The target is N-(5'-phosphoribosyl)anthranilate isomerase from Acinetobacter calcoaceticus.

Target sequence: MRTRAKICGITRSQDVQAAVSAGADAIGLVFFPPSPRHVSIAQAQALLQHIPAYVQVVGLFVNATADQIKSVLDCVALDVLQLHGDETPEQCQEIALQCKRRWYKAIQVKPELDVVDEVQRYQAAGASAVLLDAWHPELKGGTGHQFDWSKFPKLDIPLILAGGLTPENVVDAIQTTHAFAVDVSGGVEAAKGIKDKQLIERFMQGVQCGSAK

Starting minibinder sequence: SAVEAAQEQLADFVRAYAAYLNEEAIDILIRALEDAKNEEEFERTREDLARRIHKVNPYLYDSMEYLQAIIAEYMGEDLDLDYLIEIAERAR

Computed backbone of the complex, before any changes:
């Protein structure tokens, strides 16, 4: 099975083009104003001019109301909503009802969290996937703490692995987890919100390599 | 002036950021702004406060670091930190 790849936090048209050319399955746009990766509605509209059919456009939101998300949807043709805040399953259902889009929930992996139970709560609420965010800032030395990939659950809902992925670790991450998809942002950047074309290419080559049997 | 422009940029940023925070995260933001009144305290605590806000919601980490970096650039100048704290308090 081929692992899919999303390049998230894109802010420039050249970075869209780099991701698409390298074979990304999805582009992530951040609609969270405090983020260094944030795009305005006007910026998002300009970026969409470079995103061809069959490449998914994922909008990332953090604790946004349904009305706030609808304001973006009125102007920007997002395919999928990534809900990355504290949204409960009930709040996600309400957003889905009002916005009429497929959605998935990002869950921070913590040692005390029953990941399977948490995934199942959002699955029951109608999630099309769940993203497991494994990055943690507490490790010194320039790398985040990574979730033990050998404990990545085997479930019948698509699981997206995120957090601390790089061109150097993505092959091992895929081969260990067999994730439906991988999601990268900072691991392919030259600076926050500015992608590096060669890092994107190397990451996507790693995704292809990790998908090979 | 440069510091006046930075003050307005910081006010807009805090207003936008606080709107996305629960009570625990707002308390961490206010503590970060209070600590910024003293350079030694700011530098001593900034990394731990960013880690704490990450535990509340991990997506908020980069935003806290960004805010702290702007404050650090203007440390010792006439930033009105009490005004920024007032903005965060109103978002509660």
């Amino acid at each position: 099975m081929r692992t899919r790849a999303k390049i998230c936090g894109i802010t420039r048209s050249q970075d869209v083009q780099a991701a698409v050319s390298a074979g990304a399955d999805a582009i992530g746009l951040v609609f969270f104003p405090p983020s260094p990766r944030h795009v305005s509605i006007a910026q998002a509209q300009a970026l969409l001019q470079h995103i061809p059919a069959y490449v998914q456009v994922v909008g990332l939101f953090v604790n946004a109301t349904a009305d706030q998300i609808k304001s973006v949807l009125d102007c920007v043709a997002l395919d999928v909503l990534q809900l990355h805040g504290d949204e409960t399953p009930e709040q996600c259902q309400e957003i889905a009802l009002q916005c009429k889009r497929r959605w998935y929930k990002a869950i921070q992996v913590k040692p005390e969290l029953d990941v399977v139970d948490e995934v199942q709560r959002y699955q029951a609420a109608g999630a099309s996937a769940v993203l497991l965010d494994a990055w943690h800032p507490e490790l010194k030395g320039g790398t985040g703490h990574q979730f033990d990939w050998s404990k990545f659950p085997k479930l019948d809902i698509p699981l997206i692995l995120a957090g601390g992925l790089t061109p150097e670790n993505v092959v091992d991450a895929i081969q260990t987890t067999h994730a439906f998809a991988v999601d990268v942002s900072g691991g392919v950047e030259a600076a926050k919100g500015i992608k590096d074309k060669q890092l994107i290419e190397r990451f996507m080559q790693g995704v292809q390599c990790g998908s090979a049997k | 002036s440069a510091v006046e422009a930075a003050q307005e940029q910081l006010a807009d940023f805090v207003r936008a950021y606080a709107a996305y925070l629960n009570e625990e995260a707002i308390d961490i933001l206010i503590r970060a702004l209070e600590d910024a009144k003293n350079e030694e305290e700011f530098e001593r605590t900034r990394e731990d406060l960013a880690r704490r806000i990450h535990k509340v919601n991990p997506y908020l980490y980069d935003s806290m670091e960004y805010l702290q970096a702007i404050i650090a650039e203007y440390m010792g100048e006439d930033l009105d930190l009490d005004y920024l704290i007032e903005i965060a308090e109103r978002a509660r």

Nothing here is measured: every structure and outcome is a computed prediction.

## Round 1: H54F

Problem: The binder's His54, in helix 3, rests against target Trp135, His136 and Pro137. How does H54F affect the bound state?

Solution: It is predicted to stabilise it, and the edit enters the working design. Phe54 touches only target Pro137 in this model. Losing the histidine may matter, but the contacts don't explain the gain.

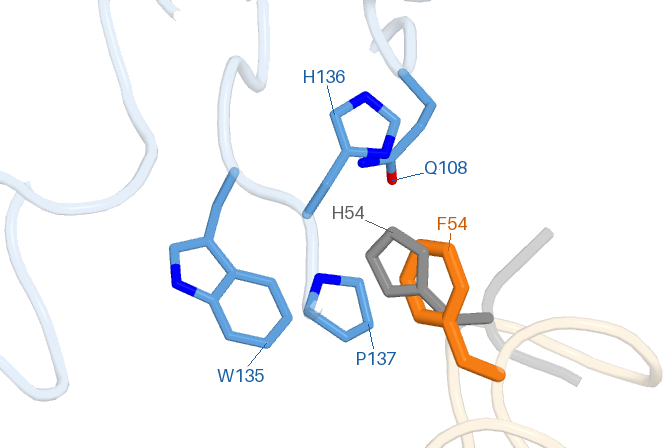
H54F, with the old side chain in gray, the new one in orange, and target Gln108, Trp135, His136 and Pro137 in blue. Throughout, dashed lines are the polar contacts of just the one model drawn; some don't hold up in repeat predictions, and the text doesn't count them.

## Round 2: Y17M

Problem: In binder helix 1, Tyr17 leans on target Pro34. How does Y17M compare with the working design?

Solution: It is predicted to do better, and is kept. Met17 only grazes the proline, so a bulky ring seems unnecessary here. Elsewhere, binder Phe13 gains target Pro36, while binder Tyr59 loses target His84.

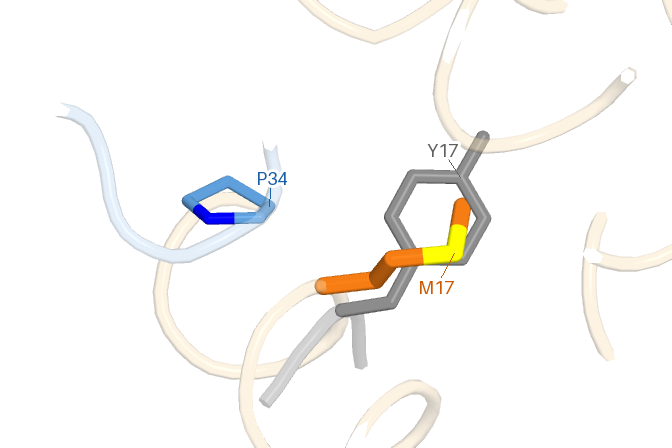
Y17M beside target Pro34.

## Round 3: A16K and S63N

Problem: Binder Ala16 touches target Pro34, and binder Ser63 hydrogen-bonds to that proline's backbone. Could A16K with S63N boost affinity?

Solution: No, predicted binding falls sharply, and both edits are dropped. No reliable bound arrangement emerges. Larger side chains may crowd the proline, though neither edit can be blamed individually.

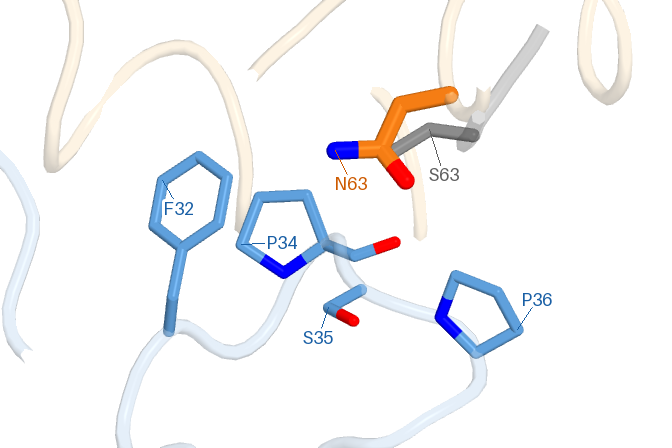
S63N near target Phe32, Pro34, Ser35 and Pro36.

## Round 4: D62E and S63M

Problem: In binder helix 4, Asp62 touches target Pro36 and forms salt bridges with target Arg37 and Lys192. Its neighbour Ser63 holds the backbone of target Pro34. Does binding drop with D62E and S63M?

Solution: Yes, it is predicted to drop steeply, so neither is kept. The binder's placement becomes uncertain. Methionine cannot donate serine's hydrogen bond, a plausible cause, but the longer acid could also contribute.

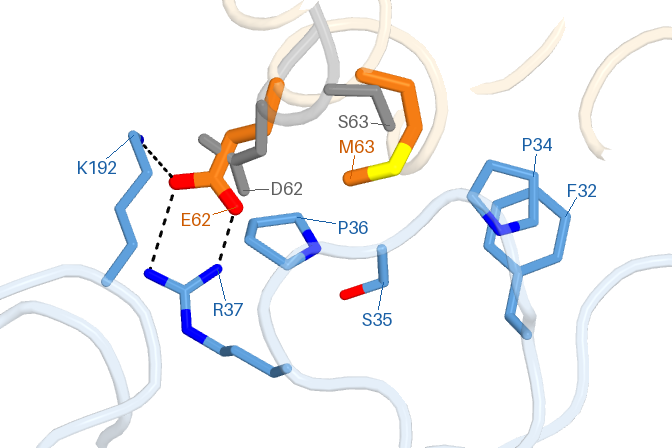
D62E and S63M near target Pro34, Pro36, Arg37 and Lys192.

## Round 5: D62Y

Problem: Binder Asp62 pairs with the positive charges of target Arg37 and Lys192. Should D62Y be a priority to make?

Solution: No, predicted binding falls, and Asp62 stays. Tyr62 lies against target Trp135 instead, which apparently fails to repay the lost salt bridges.

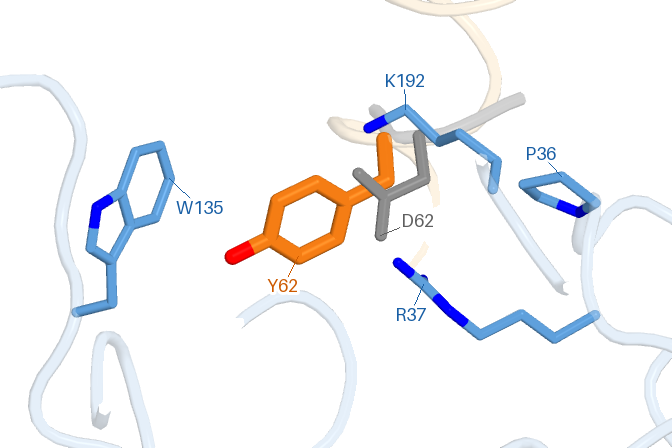
D62Y with target Pro36, Arg37, Trp135 and Lys192.

## Round 6: Y20V and F54Q

Problem: Binder Tyr20, in helix 1, covers target Phe32, Pro33 and Pro34. Binder Phe54 now meets target Gln108 and Trp135 through Pro137. Where does Y20V with F54Q stand?

Solution: Far behind the working design in predicted binding, so it is set aside. The binder shifts: Val20 touches target Phe32 and makes a backbone hydrogen bond to target Asn63, while Gln54 retains only target Pro137. This round cannot separate the two edits.

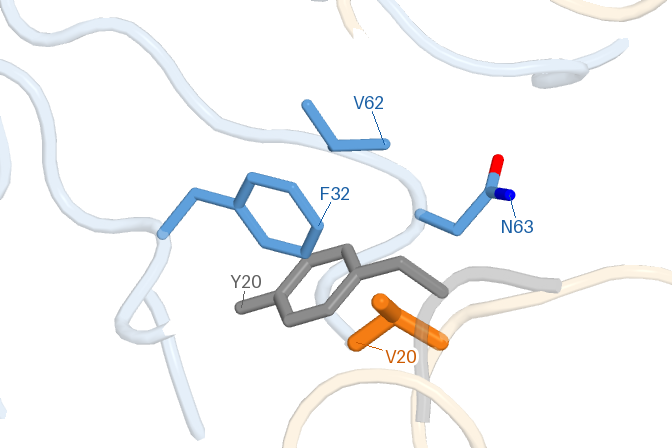
Y20V with target Phe32, Val62 and Asn63, the old binder overlaid on the new pose.

## Round 7: R51W

Problem: Arg51, in binder helix 3, lies against target Glu138. What does R51W do to the bound state?

Solution: It is predicted to destabilise it, so Arg51 remains. Trp51 spreads across target His136, Pro137 and Glu138, but a positive charge probably suits the glutamate better than a broad ring does.

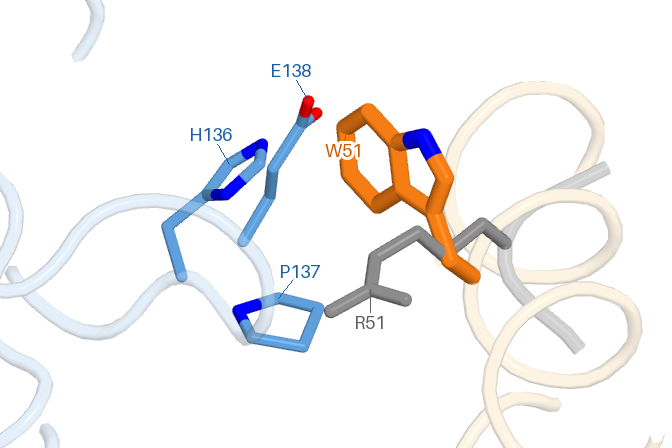
R51W beside target His136, Pro137 and Glu138.

## Round 8: Y59Q and E65W

Problem: In binder helix 4, Tyr59 nestles against target Phe32 and Val62, hydrogen-bonding to target Asp86 and the Gly85 backbone. Binder Glu65 forms a salt bridge with target Lys192. How does Y59Q with E65W compare?

Solution: It is predicted to underperform the working design, and is dropped. Gln59 keeps the hydrophobic partners but trades tyrosine's hydrogen bonds for a bond to the target's His84 backbone. Trp65 finds no lasting partner. Either loss could be responsible.

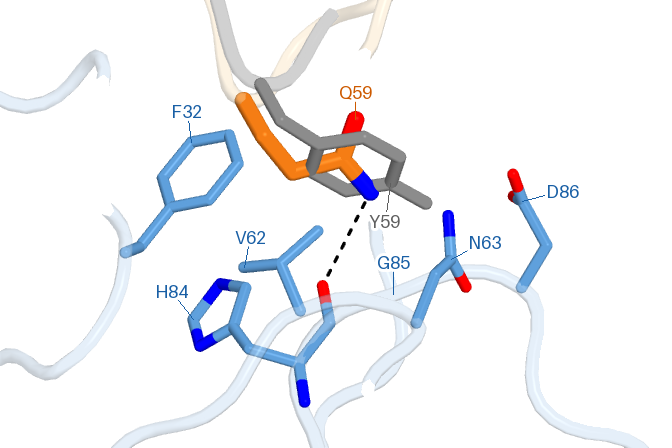
Y59Q among target Phe32, Val62, His84, Gly85 and Asp86.

## Round 9: A25G

Problem: Ala25, in binder helix 2, has no consistent contact with the target. Could A25G boost affinity?

Solution: Yes, predicted binding improves, and the edit carries forward. Gly25 also stays off the target, although binder Ala16 gains target Pro33. The helices may settle differently, but no direct contact explains the result.

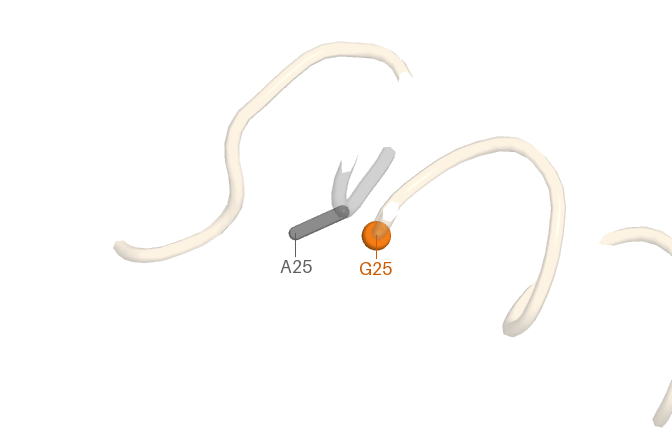
A25G, with no target residue close enough to draw.

## Round 10: P58Q

Problem: Pro58, at the start of binder helix 4, just brushes target Gln108. Does binding drop with P58Q?

Solution: Yes, the predicted loss is large, and Pro58 stays. The variant cannot be placed on the target with confidence. Proline's rigidity may help position neighbouring Tyr59, which would matter more than its own faint contact.

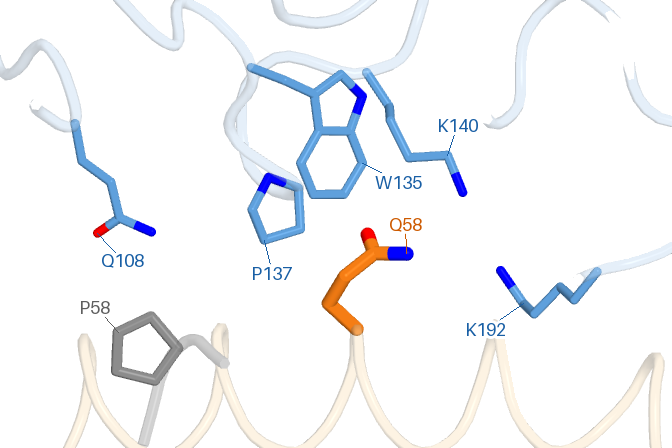
P58Q overlaid on the earlier design's pose, near target Gln108, Trp135 and Pro137.

## Round 11: Y20E

Problem: Binder Tyr20 spans target Phe32, Pro33 and Pro34. Does Y20E deserve priority?

Solution: Not particularly: predicted binding is about the same, so Tyr20 remains. Glu20 still reaches target Phe32 and Pro34, suggesting that its carbon chain can stand in for the ring.

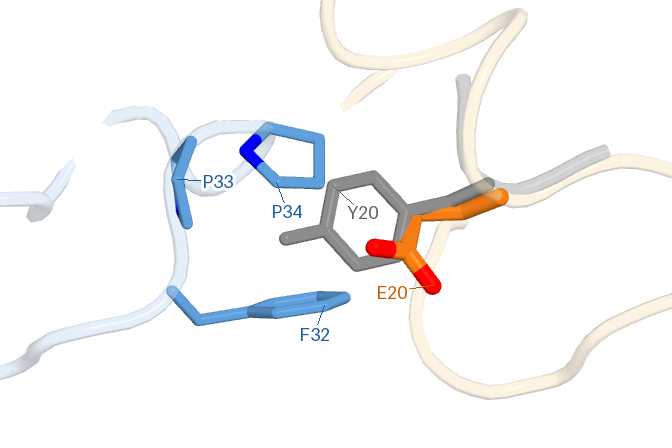
Y20E against target Phe32, Pro33 and Pro34.

## Round 12: Y20G

Problem: Y20G puts glycine at that same binder position, facing target Phe32 through Pro34. Where does it stand?

Solution: Far behind the working design in the prediction, and it is discarded. Gly20 makes no sustained contact with the target. This position seems to need a side chain with some reach, and glycine may also loosen the helix.

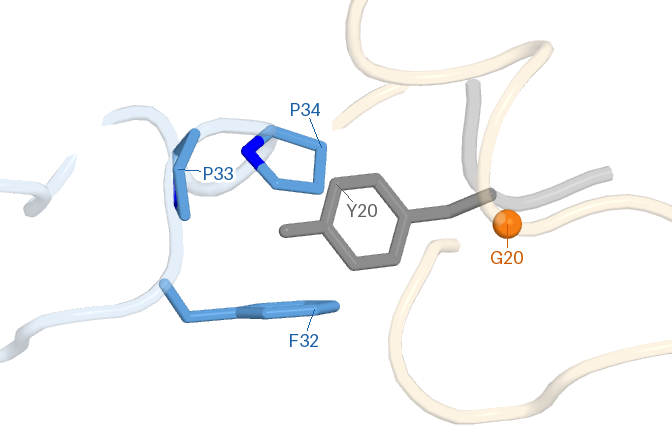
Y20G opposite target Phe32, Pro33 and Pro34.

## Round 13: R51K

Problem: Binder Arg51 currently touches target Pro137 and Glu138. How does R51K affect the bound state?

Solution: Its predicted stability is essentially unaltered, and Arg51 stays. Lys51 forms a salt bridge with target Glu138. Together with the tryptophan result, this suggests that either flexible, positive side chain will serve.

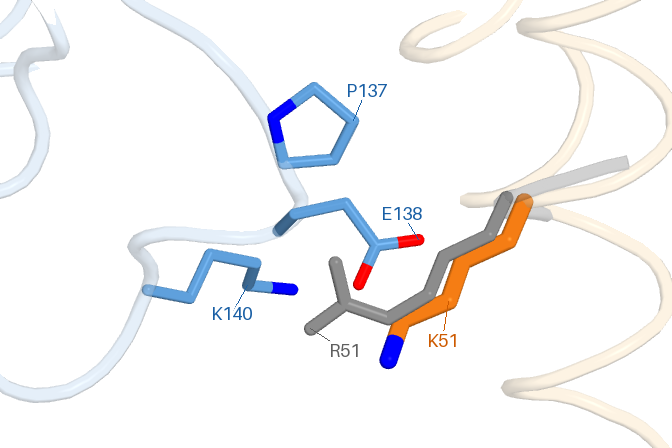
R51K near target Pro137, Glu138 and Lys140.

## Round 14: F13W

Problem: Phe13, in binder helix 1, lies along target Pro34, Ser35 and Pro36. How does F13W measure up?

Solution: It is predicted to underperform the working design, and is left out. Trp13 touches the same residues, but binder Ala16 loses target Pro33. The larger ring may nudge the helix away from this loop.

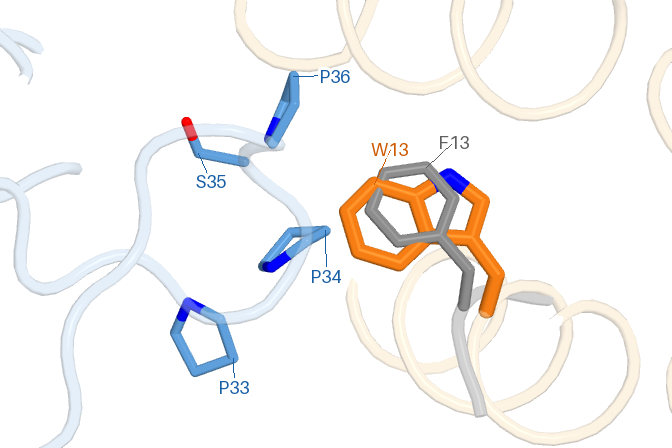
F13W along target Pro34, Ser35 and Pro36.

## Round 15: Y66A

Problem: Tyr66, in binder helix 4, contacts target Pro36 and Lys192. Could Y66A strengthen binding?

Solution: No, predicted binding stays roughly level, and Tyr66 is retained. Ala66 still touches the proline, so the ring appears dispensable.

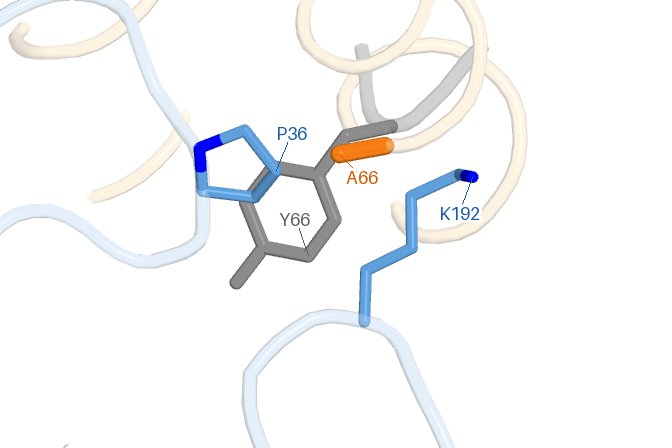
Y66A with target Pro36 and Lys192.

## Round 16: F54Q

Problem: Binder Phe54 sits against target His136 and Pro137. Does binding drop with F54Q alone?

Solution: No, it is predicted to hold about steady, and Phe54 remains. Gln54 only skims target Pro137 and Glu138, so aromatic packing seems optional here. This points to Y20V as the likelier cause of round 6's loss, though the working design has since acquired A25G.

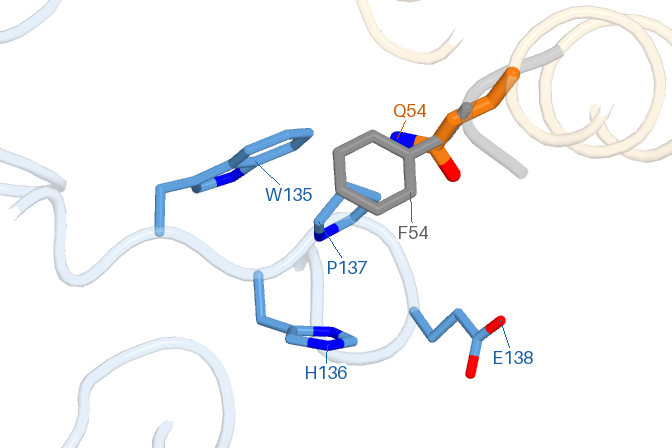
F54Q beside target Trp135, His136, Pro137 and Glu138.

## Round 17: L60R

Problem: Leu60, in binder helix 4, tucks against target Phe32 and Pro34. Is L60R worth prioritising?

Solution: No, predicted binding plunges, and Leu60 stays. Arg60 finds no stable contact, and binder Tyr59 loses its hydrogen bond to the target's Gly85 backbone. A long, charged side chain probably fits poorly on this nonpolar patch.

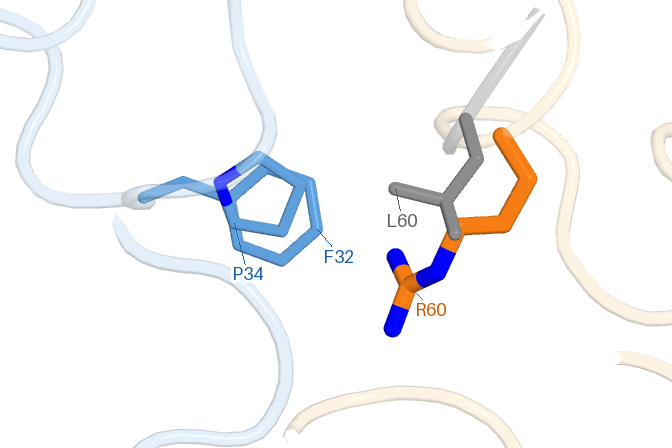
L60R facing target Phe32 and Pro34.

## Round 18: F13L and A69D

Problem: Binder Phe13 contacts target Pro34 through Pro36, while Ala69, in binder helix 4, has no regular target partner. Where does F13L with A69D stand?

Solution: Ahead of the working design in predicted binding, so both are kept. Leu13 touches only target Pro34. Asp69 forms a salt bridge with target Lys192, as binder Asp62 gives up its own bridge to that lysine. The smaller side chain, the added charge or both may help.

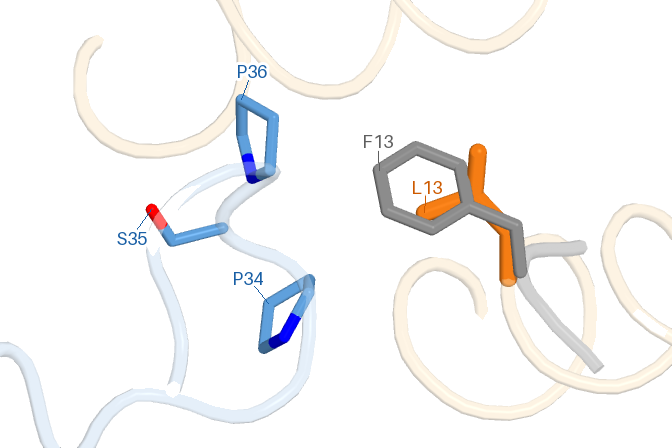
F13L beside target Pro34, Ser35 and Pro36.

## What this target wants

The best design comes from round 18 and carries F13L, Y17M, A25G, H54F and A69D. It is predicted to bind far better than the start, with a confidently modelled interface.

Final sequence: SAVEAAQEQLADLVRAMAAYLNEEGIDILIRALEDAKNEEEFERTREDLARRIFKVNPYLYDSMEYLQDIIAEYMGEDLDLDYLIEIAERAR

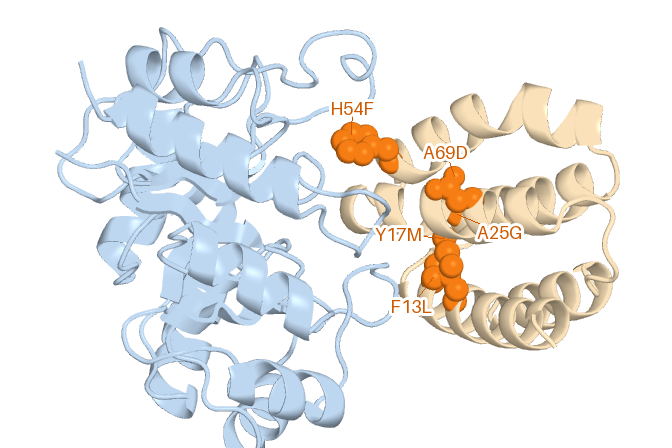
The final complex, with the target in pale blue, the binder in pale orange and side chains that differ from the start as orange spheres.

The predictions favor a binder that fits closely around the target loop from Phe32 to Arg37. On the binder, that means hydrophobic Leu60, a side chain at position 20 that reaches target Pro34 (tyrosine or glutamate), and probably small Ala16 and hydrogen-bonding Ser63. Methionine is preferred to tyrosine at 17, and leucine or phenylalanine fits at 13.

They also favor keeping binder Pro58 and probably Tyr59, which hydrogen-bonds to target Gly85 and Asp86. Charges are best matched: binder Asp62 faces target Arg37, binder Glu65 and Asp69 face target Lys192, and arginine or lysine at binder position 51 faces target Glu138. Binder positions 54 and 66 can do without their rings, and glycine is favored at 25 for unclear reasons.

In the binder, the predictions disfavor tryptophan at 13 or 51, glycine and probably valine at 20, glutamine at 58, arginine at 60 and tyrosine at 62. Enlarging Ser63 also looks risky, although it is only tested alongside other edits.